# A nanobody interface with a HicA family toxin

## Sequences and site

Target, a HicA family toxin of a type II toxin-antitoxin system: MVKLPIISADEVIGALNKKGFKKVRQSGSHIALQKLEEGKTNTVIVPAHKELAKGTLRSIIRKSGLTVEDFLKLL

Starting nanobody (VHH): QLQLVESGGGLVQAGGSMRLSCAASGSISDYYNGWHRQAPGKQRELVAAIYDGTQIYDDSVKGRFTISRDNTKNTVYLQMNSLKVEDTAVYYCARKDFSYSSSKRYWGQGTQVTVSS

The two are predicted to dock like this:
């Protein structure tokens, strides 16, 4: 099992930006990122925290369609 | 302050092999250690990284390059086999320190790798 670092929402957003996700809105402590593919839209919610819980980070990675290894490449 | 020093670069024939070393002035355990490369006129790109024992590779080098580390010597290695002319670049060692207040990346000075046909 690949260990995840303790990182901020900003680091996660920066990594996902490299895969075509862009911030489309923020509602309170929730930042919505959206990736547009031909005929598809993938939306991922990132809590605006300085330190994301590892379970939350795993969920964000999964919902973004990335493996943990692919996500680590983006850091 | 952390220092990273690359060595092992040089001229090599296509199809050949070369091993790069990155000596760190401090511990490399528990950090994201990587190799990046930059060809003239291009952006610096990730080649390989190692984090928590997991090796991560760019698709262009999978099966040809191997990243490893020796925590007792504070050294990160990049074994490069089946080298191609397109692997010609300055190779940089990097360490990324994750921090809950900010992340920081440290770079070495780089070592030139030139692959001739």
């Amino acid at each position: 099992m690949v260990k995840l670092p303790i990182i901020s929402a900003d680091e996660v957003i920066g990594a996902l930006n490299k895969k075509g996700f862009k911030k489309v809105r923020q509602s309170g402590s929730h930042i919505a990122l959206q990736k547009l593919e031909e005929g598809k839209t993938n939306t991922v919610i990132v809590p605006a925290h300085k330190e994301l819980a590892k379970g939350t980070l795993r969920s964000i990675i999964r919902k973004s369609g990335l493996t943990v290894e692919d996500f680590l490449k983006l850091l | 302050q952390l220092q990273l020093v690359e060595s092992g670069g040089g001229l090599v024939q296509a199809g050949g092999s070369m091993r790069l070393s990155c000596a760190a002035s401090g511990s490399i355990s528990d950090y994201y250690n990587g190799w990046h490369r930059q060809a003239p006129g291009k952006q610096r790109e990730l080649v390989a990284a190692i984090y928590d024992g997991t090796q991560i590779y760019d698709d262009s080098v999978k099966g040809r390059f191997t990243i490893s580390r020796d925590n007792t010597k504070n050294t990160v290695y990049l074994q490069m086999n089946s080298l191609k002319v397109e692997d010609t670049a300055v190779y940089y060692c990097a360490r990324k320190d994750f921090s809950y207040s900010s992340s920081k990346r440290y770079w070495g000075q780089g070592t030139q790798v030139t692959v001739s046909s």

The starting nanobody placed CDR2 between the target's N-terminal loop (V2, K3, P5) and its C-terminal helix (L72, K73), while CDR3 reached target P5, I7, E11 and L75. Residues belong to the nanobody unless assigned to the target, and numbering is sequential along each chain rather than by an antibody scheme. All structures and binding outcomes were computed, and none was measured.

## CDR3 against the target's loops

R105Y replaced an arginine that hydrogen-bonded to the backbone of target L75. The mutant was predicted to bind about as well as the starting design, which remained the incumbent, or best design so far. Tyrosine kept the bond, suggesting that this contact did not require a positive charge. Added contacts from S99 to target I6, and from Y100 to target I6 and I7, brought no evident benefit.

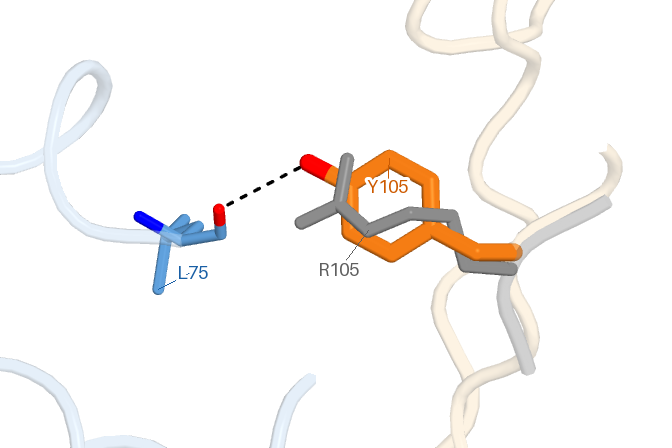
R105Y beside target L75, with the old side chain gray, the new one orange and the target blue. Only one of the repeated predictions is pictured each time, with dashes for its possible hydrogen bonds; the text goes by what most predictions agree on, which may be fewer bonds.

Y100R/S102G changed a tyrosine that grazed target K50 and E51 and a serine with no stable contact. This mutant outperformed the start in silico and became the incumbent. R100 lay against target E51 and formed a salt bridge with it, while G102 remained unengaged. Charge pairing was the likely benefit, although a contribution from the more flexible glycine could not be excluded.

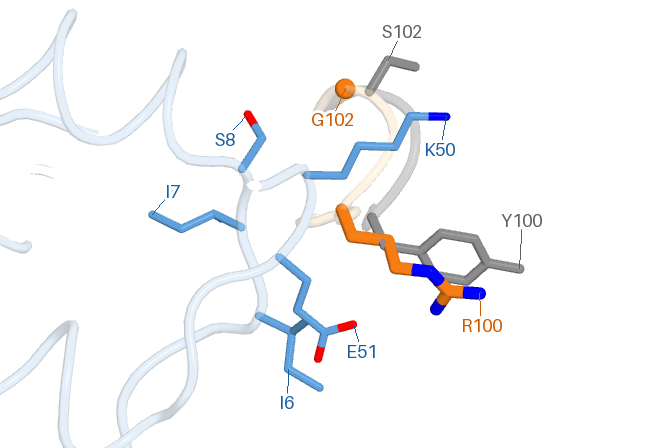
Y100R/S102G with target I6, I7, S8, K50 and E51.

R100V/S103Q/R105K altered that salt bridge's arginine and the residues hydrogen-bonded to target E11 (S103) and L75 (R105). Predicted to bind worse, the mutant was dropped. V100 rested against target K50 and E51 without a charge to offer, Q103 only brushed target E11 and L75, and K105 lost contact. K96 also traded its salt bridge with target E11 for a bond to the target L75 backbone. Together, the polar losses probably explained the decline.

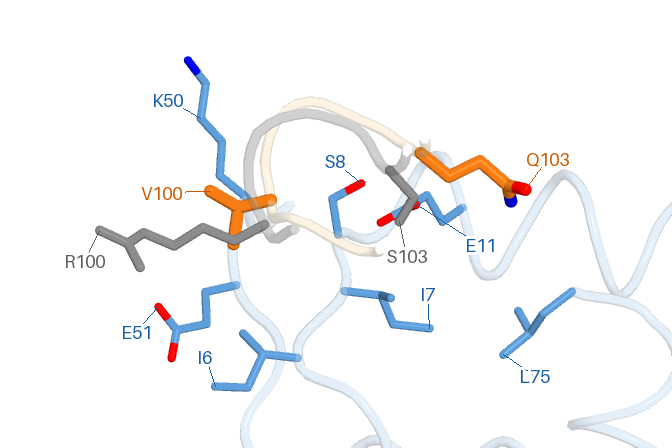
R100V/S103Q with target residues including E11, K50, E51 and L75.

R100G/S103G/R105N shortened the same partners of target E51, E11 and L75. It underperformed the incumbent in silico. G100 and S99 made backbone-mediated hydrogen bonds with target I6, S8 and E11, but G103 and N105 held no contact, and K96 again lost its salt bridge. The new bonds apparently could not replace the side-chain interactions.

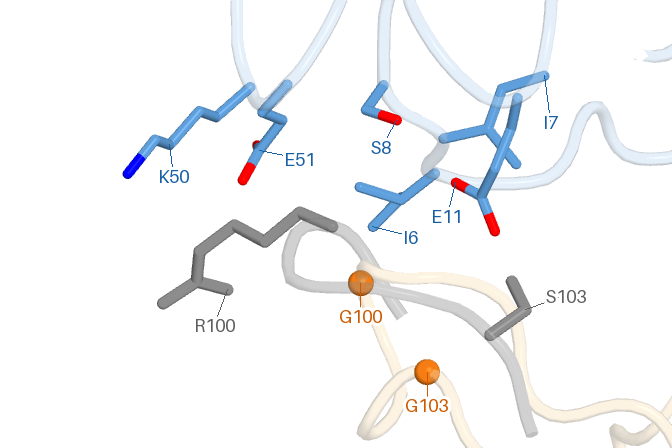
R100G/S103G with target residues including I6, S8, E11 and E51.

## CDR2 and CDR3 along the N-terminal loop

Y51R/S99N replaced a ring lying against target P5 and L72 and a serine skimming target I6, I7 and S8. The mutant was predicted to bind far worse and could not be placed reliably on the target. Putting a charge against nonpolar residues was a plausible cause, but there were no dependable contacts to confirm it.

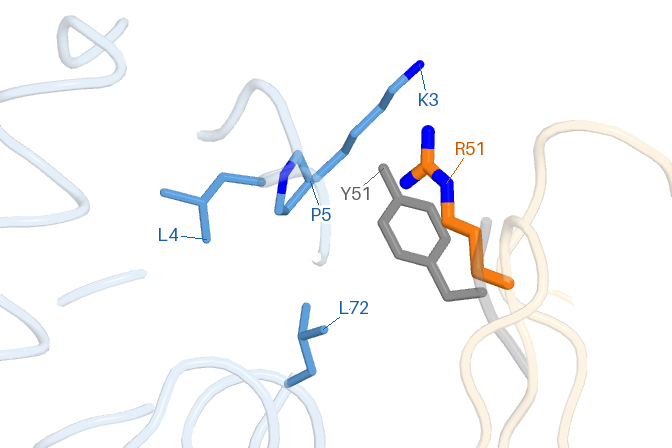
Y51R laid onto the earlier design's pose, with target K3, L4, P5 and L72.

D52Q/R100Q/R105V changed the residues touching target K3, E51 and L75, respectively. In silico, the combination underperformed. Q52 reached target P5 and bonded to the target I6 backbone, but Q100 and V105 disengaged. Y32 and Y51 also lost their packing against target L72, and K96 its salt bridge, so the losses probably outweighed the local gain.

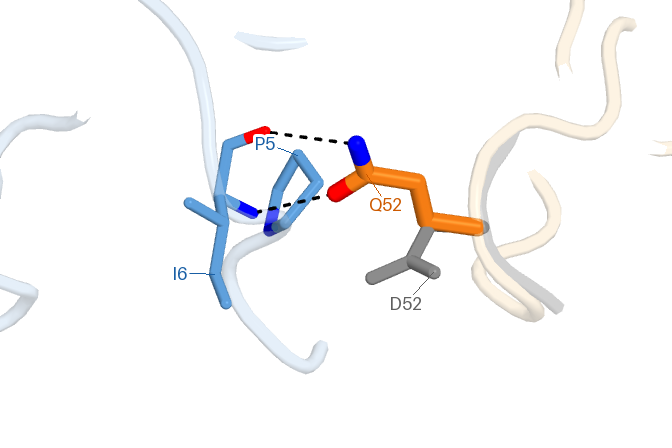
D52Q with target P5 and I6, the old binder laid onto the new pose.

S99I/R100H exchanged the serine near target I6 to S8 and the arginine paired with target E51. This mutant was predicted to bind worse. I99 found no lasting partner, and H100 met target E51 through a hydrogen bond. Histidine is mostly uncharged at neutral pH and may have been a poorer match for the carboxylate.

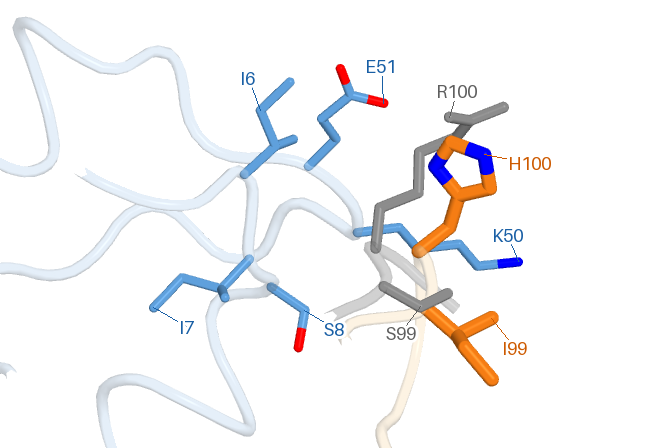
S99I/R100H with target I6, I7, S8, K50 and E51.

R100D alone reversed the charge facing target E51. It underperformed in silico, leaving Y100R/S102G as the incumbent. Aspartate still touched target E51, but like charges now stood where the salt bridge had been, suggesting an electrostatic penalty.

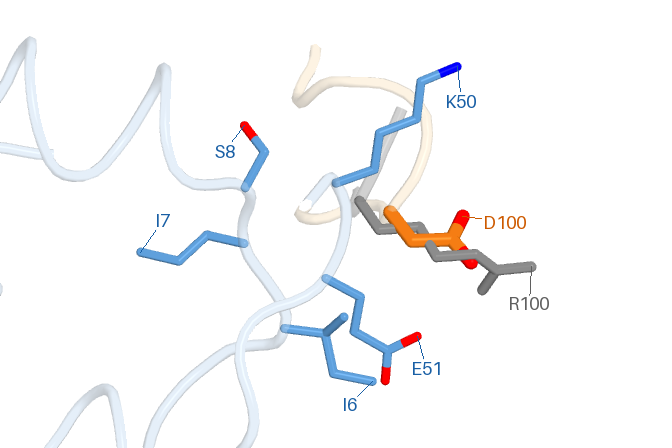
R100D with target I6, I7, S8, K50 and E51.

## Position 56 on the C-terminal helix

I56M replaced an isoleucine seated against target L72 and K73. The mutant outperformed the incumbent in silico and was carried forward. Methionine kept both contacts and extended to target E69, while Y51 gained contact with target K3. Broader packing appeared to outweigh the loss of a salt bridge between framework D59 and target K73.

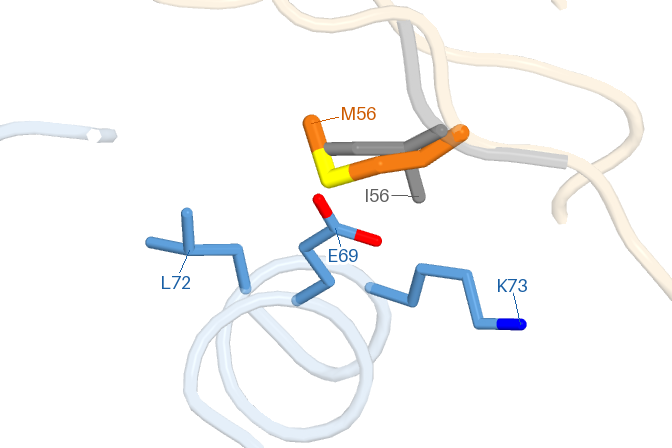
I56M with target E69, L72 and K73.

M56H put a polar ring in place of the methionine spanning target E69, L72 and K73. It was predicted to bind far worse. Histidine touched only target K73, with which it hydrogen-bonded. Y32 and Y57 lost their hydrogen bonds to the helix and Y51 left target P5, though K96 gained bonds to the target backbone. A pliable, nonpolar side chain here probably helped seat the surrounding interface.

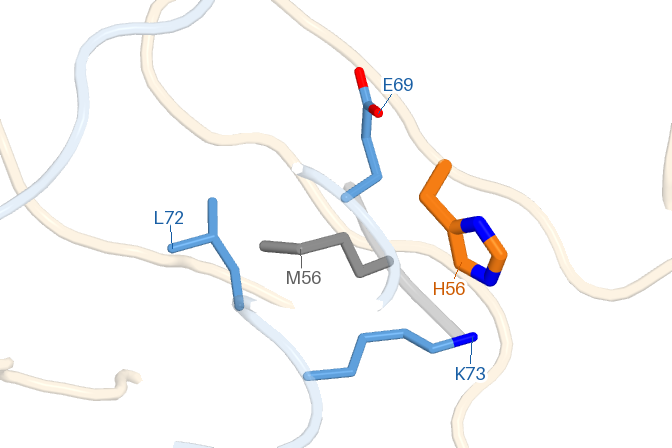
M56H with target E69, L72 and K73.

## Across the CDR surface

R100S/S103I replaced the arginine bridging to target E51 and the serine bonded to target E11. The mutant roughly matched the incumbent in silico and was not retained. S100 still touched target E51, while I103 lay against target E11 and L75 and bonded to the former through its backbone. R105 switched to a salt bridge with target E11. These gains may have offset the lost charge pair.

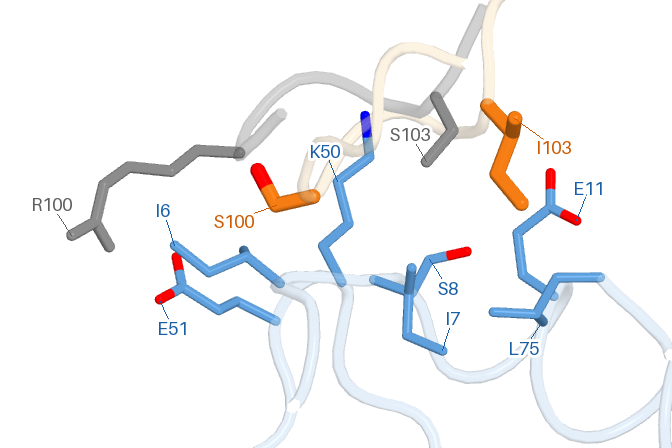
R100S/S103I with target residues including E11, E51 and L75.

Y51D/R100H changed the tyrosine now covering target V2, K3, P5 and L72, along with the partner of target E51. It underperformed by a wide margin in silico and gave no trustworthy binding orientation. Since H100 had appeared earlier in a milder decline, suspicion fell on exchanging a broad ring for a small acid.

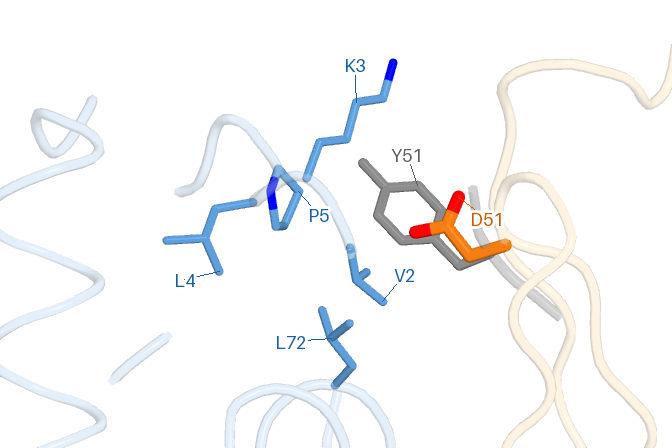
Y51D laid onto the earlier design's pose, with target V2, K3, L4, P5 and L72.

Y51Q/T54Y/K96M altered the same ring, a threonine touching target V2 and E69, and a lysine against target L75. The mutant was predicted to bind far worse, and its position on the target was uncertain. No mutation could be singled out, although every nonaromatic replacement at position 51 had accompanied a steep decline.

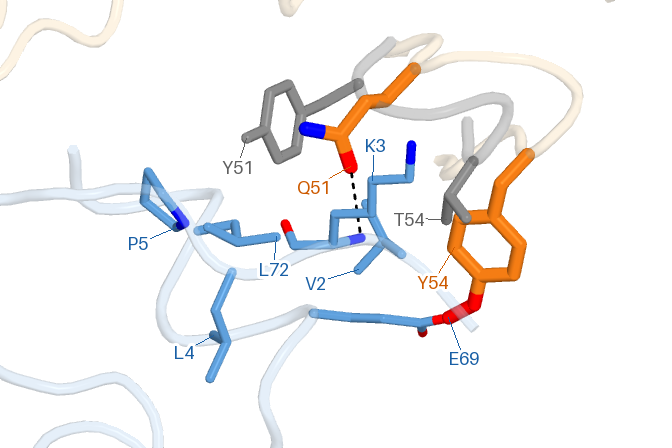
Y51Q/T54Y with target V2, K3, L4, P5, E69 and L72.

D52Y/F98Y/S99T replaced an aspartate that touched target V2 and bonded to the target K3 backbone, a phenylalanine among target P5, I7 and L75, and a serine grazing target I6. In silico, it underperformed severely. Y52 touched target K3 without the bond, Y98 kept the same neighbours, T99 disengaged, and Y51 shifted from target L72 to L4. These modest changes did not fully explain the drop, though a hydroxyl in the nonpolar patch may have been costly.

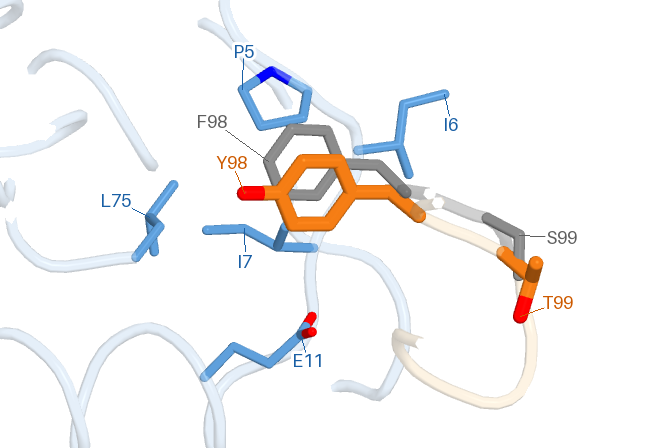
F98Y/S99T with target P5, I6, I7, E11 and L75.

D52Y/T54Y/M56Q changed CDR2 residues that together contacted target V2, K3, E69, L72 and K73. This mutant was predicted to bind far worse, with no dependable model of the complex. Crowding by the new rings and added polarity at position 56 were both possible causes.

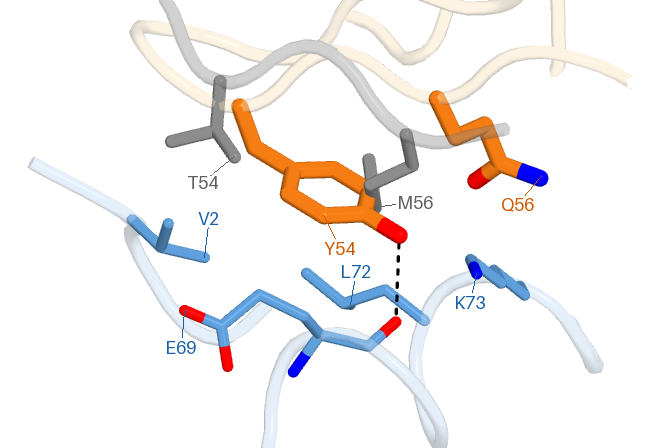
T54Y/M56Q with target V2, E69, L72 and K73.

S29A/Y51W/M56L changed an unengaged CDR1 serine, the tyrosine over target V2, K3, P5 and L72, and the methionine on the helix. It outperformed the incumbent in silico and replaced it. W51 covered target K3, P5 and L72 and added a hydrogen bond to the target K3 backbone. L56 preserved the helix contacts, A29 stayed unengaged, and T54 lost target E69. Tryptophan's broad ring and hydrogen-bond donor offered a likely explanation, but its effect was not isolated.

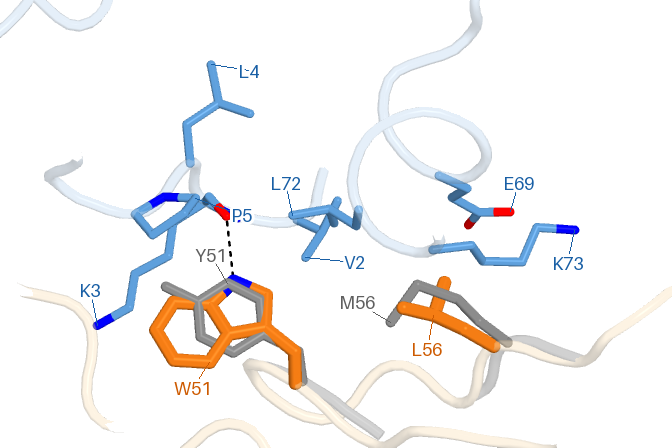
Y51W/M56L with target V2, K3, L4, P5, E69, L72 and K73.

T54M/S99W/R100H replaced the threonine against target V2, the serine skimming target I6 to S8, and an arginine that now touched target E51 without a salt bridge. The mutant was predicted to bind worse and was set aside. M54 added contact with target E69, but neither W99 nor H100 engaged the target, so losses in CDR3 may have exceeded any gain in CDR2.

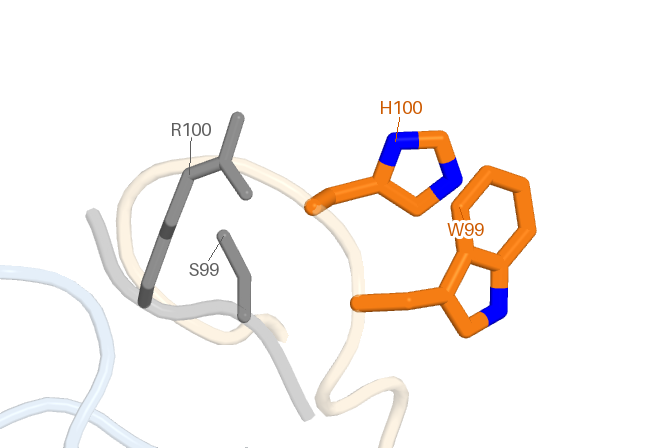
S99W/R100H with the old binder laid onto the new pose and no target residue near enough to draw.

## The interface as a whole

The best design carried S29A/Y51W/I56L/Y100R/S102G. It was predicted to bind far better than the start, through a confidently modelled interface.

Final nanobody: QLQLVESGGGLVQAGGSMRLSCAASGSIADYYNGWHRQAPGKQRELVAAIWDGTQLYDDSVKGRFTISRDNTKNTVYLQMNSLKVEDTAVYYCARKDFSRSGSKRYWGQGTQVTVSS

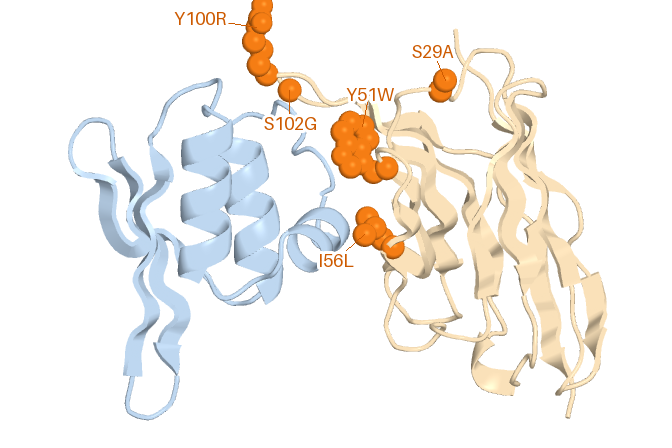
The final complex, with the target pale blue, the binder pale orange and side chains differing from the start as orange spheres.

The predictions favored a nonpolar core: an aromatic residue at position 51 over target P5 and L72, leucine or methionine at 56 against the helix, and phenylalanine at 98 among target P5, I7 and L75. Around this core, Y32 and Y57 hydrogen-bonded to the helix, and W51 and D52 to the target K3 backbone.

In CDR3 they favored complementary polar partners: K96 and S103 for target E11, a hydrogen-bond donor with the reach of arginine or tyrosine at 105 for target L75, and arginine at 100 near target E51, although serine was tolerated there alongside S103I. They disfavored aspartate at 100 and histidine at 56. On the less direct evidence of combined mutations, they also argued against nonaromatic polar residues at 51 and tyrosine at 52, 54 or 98.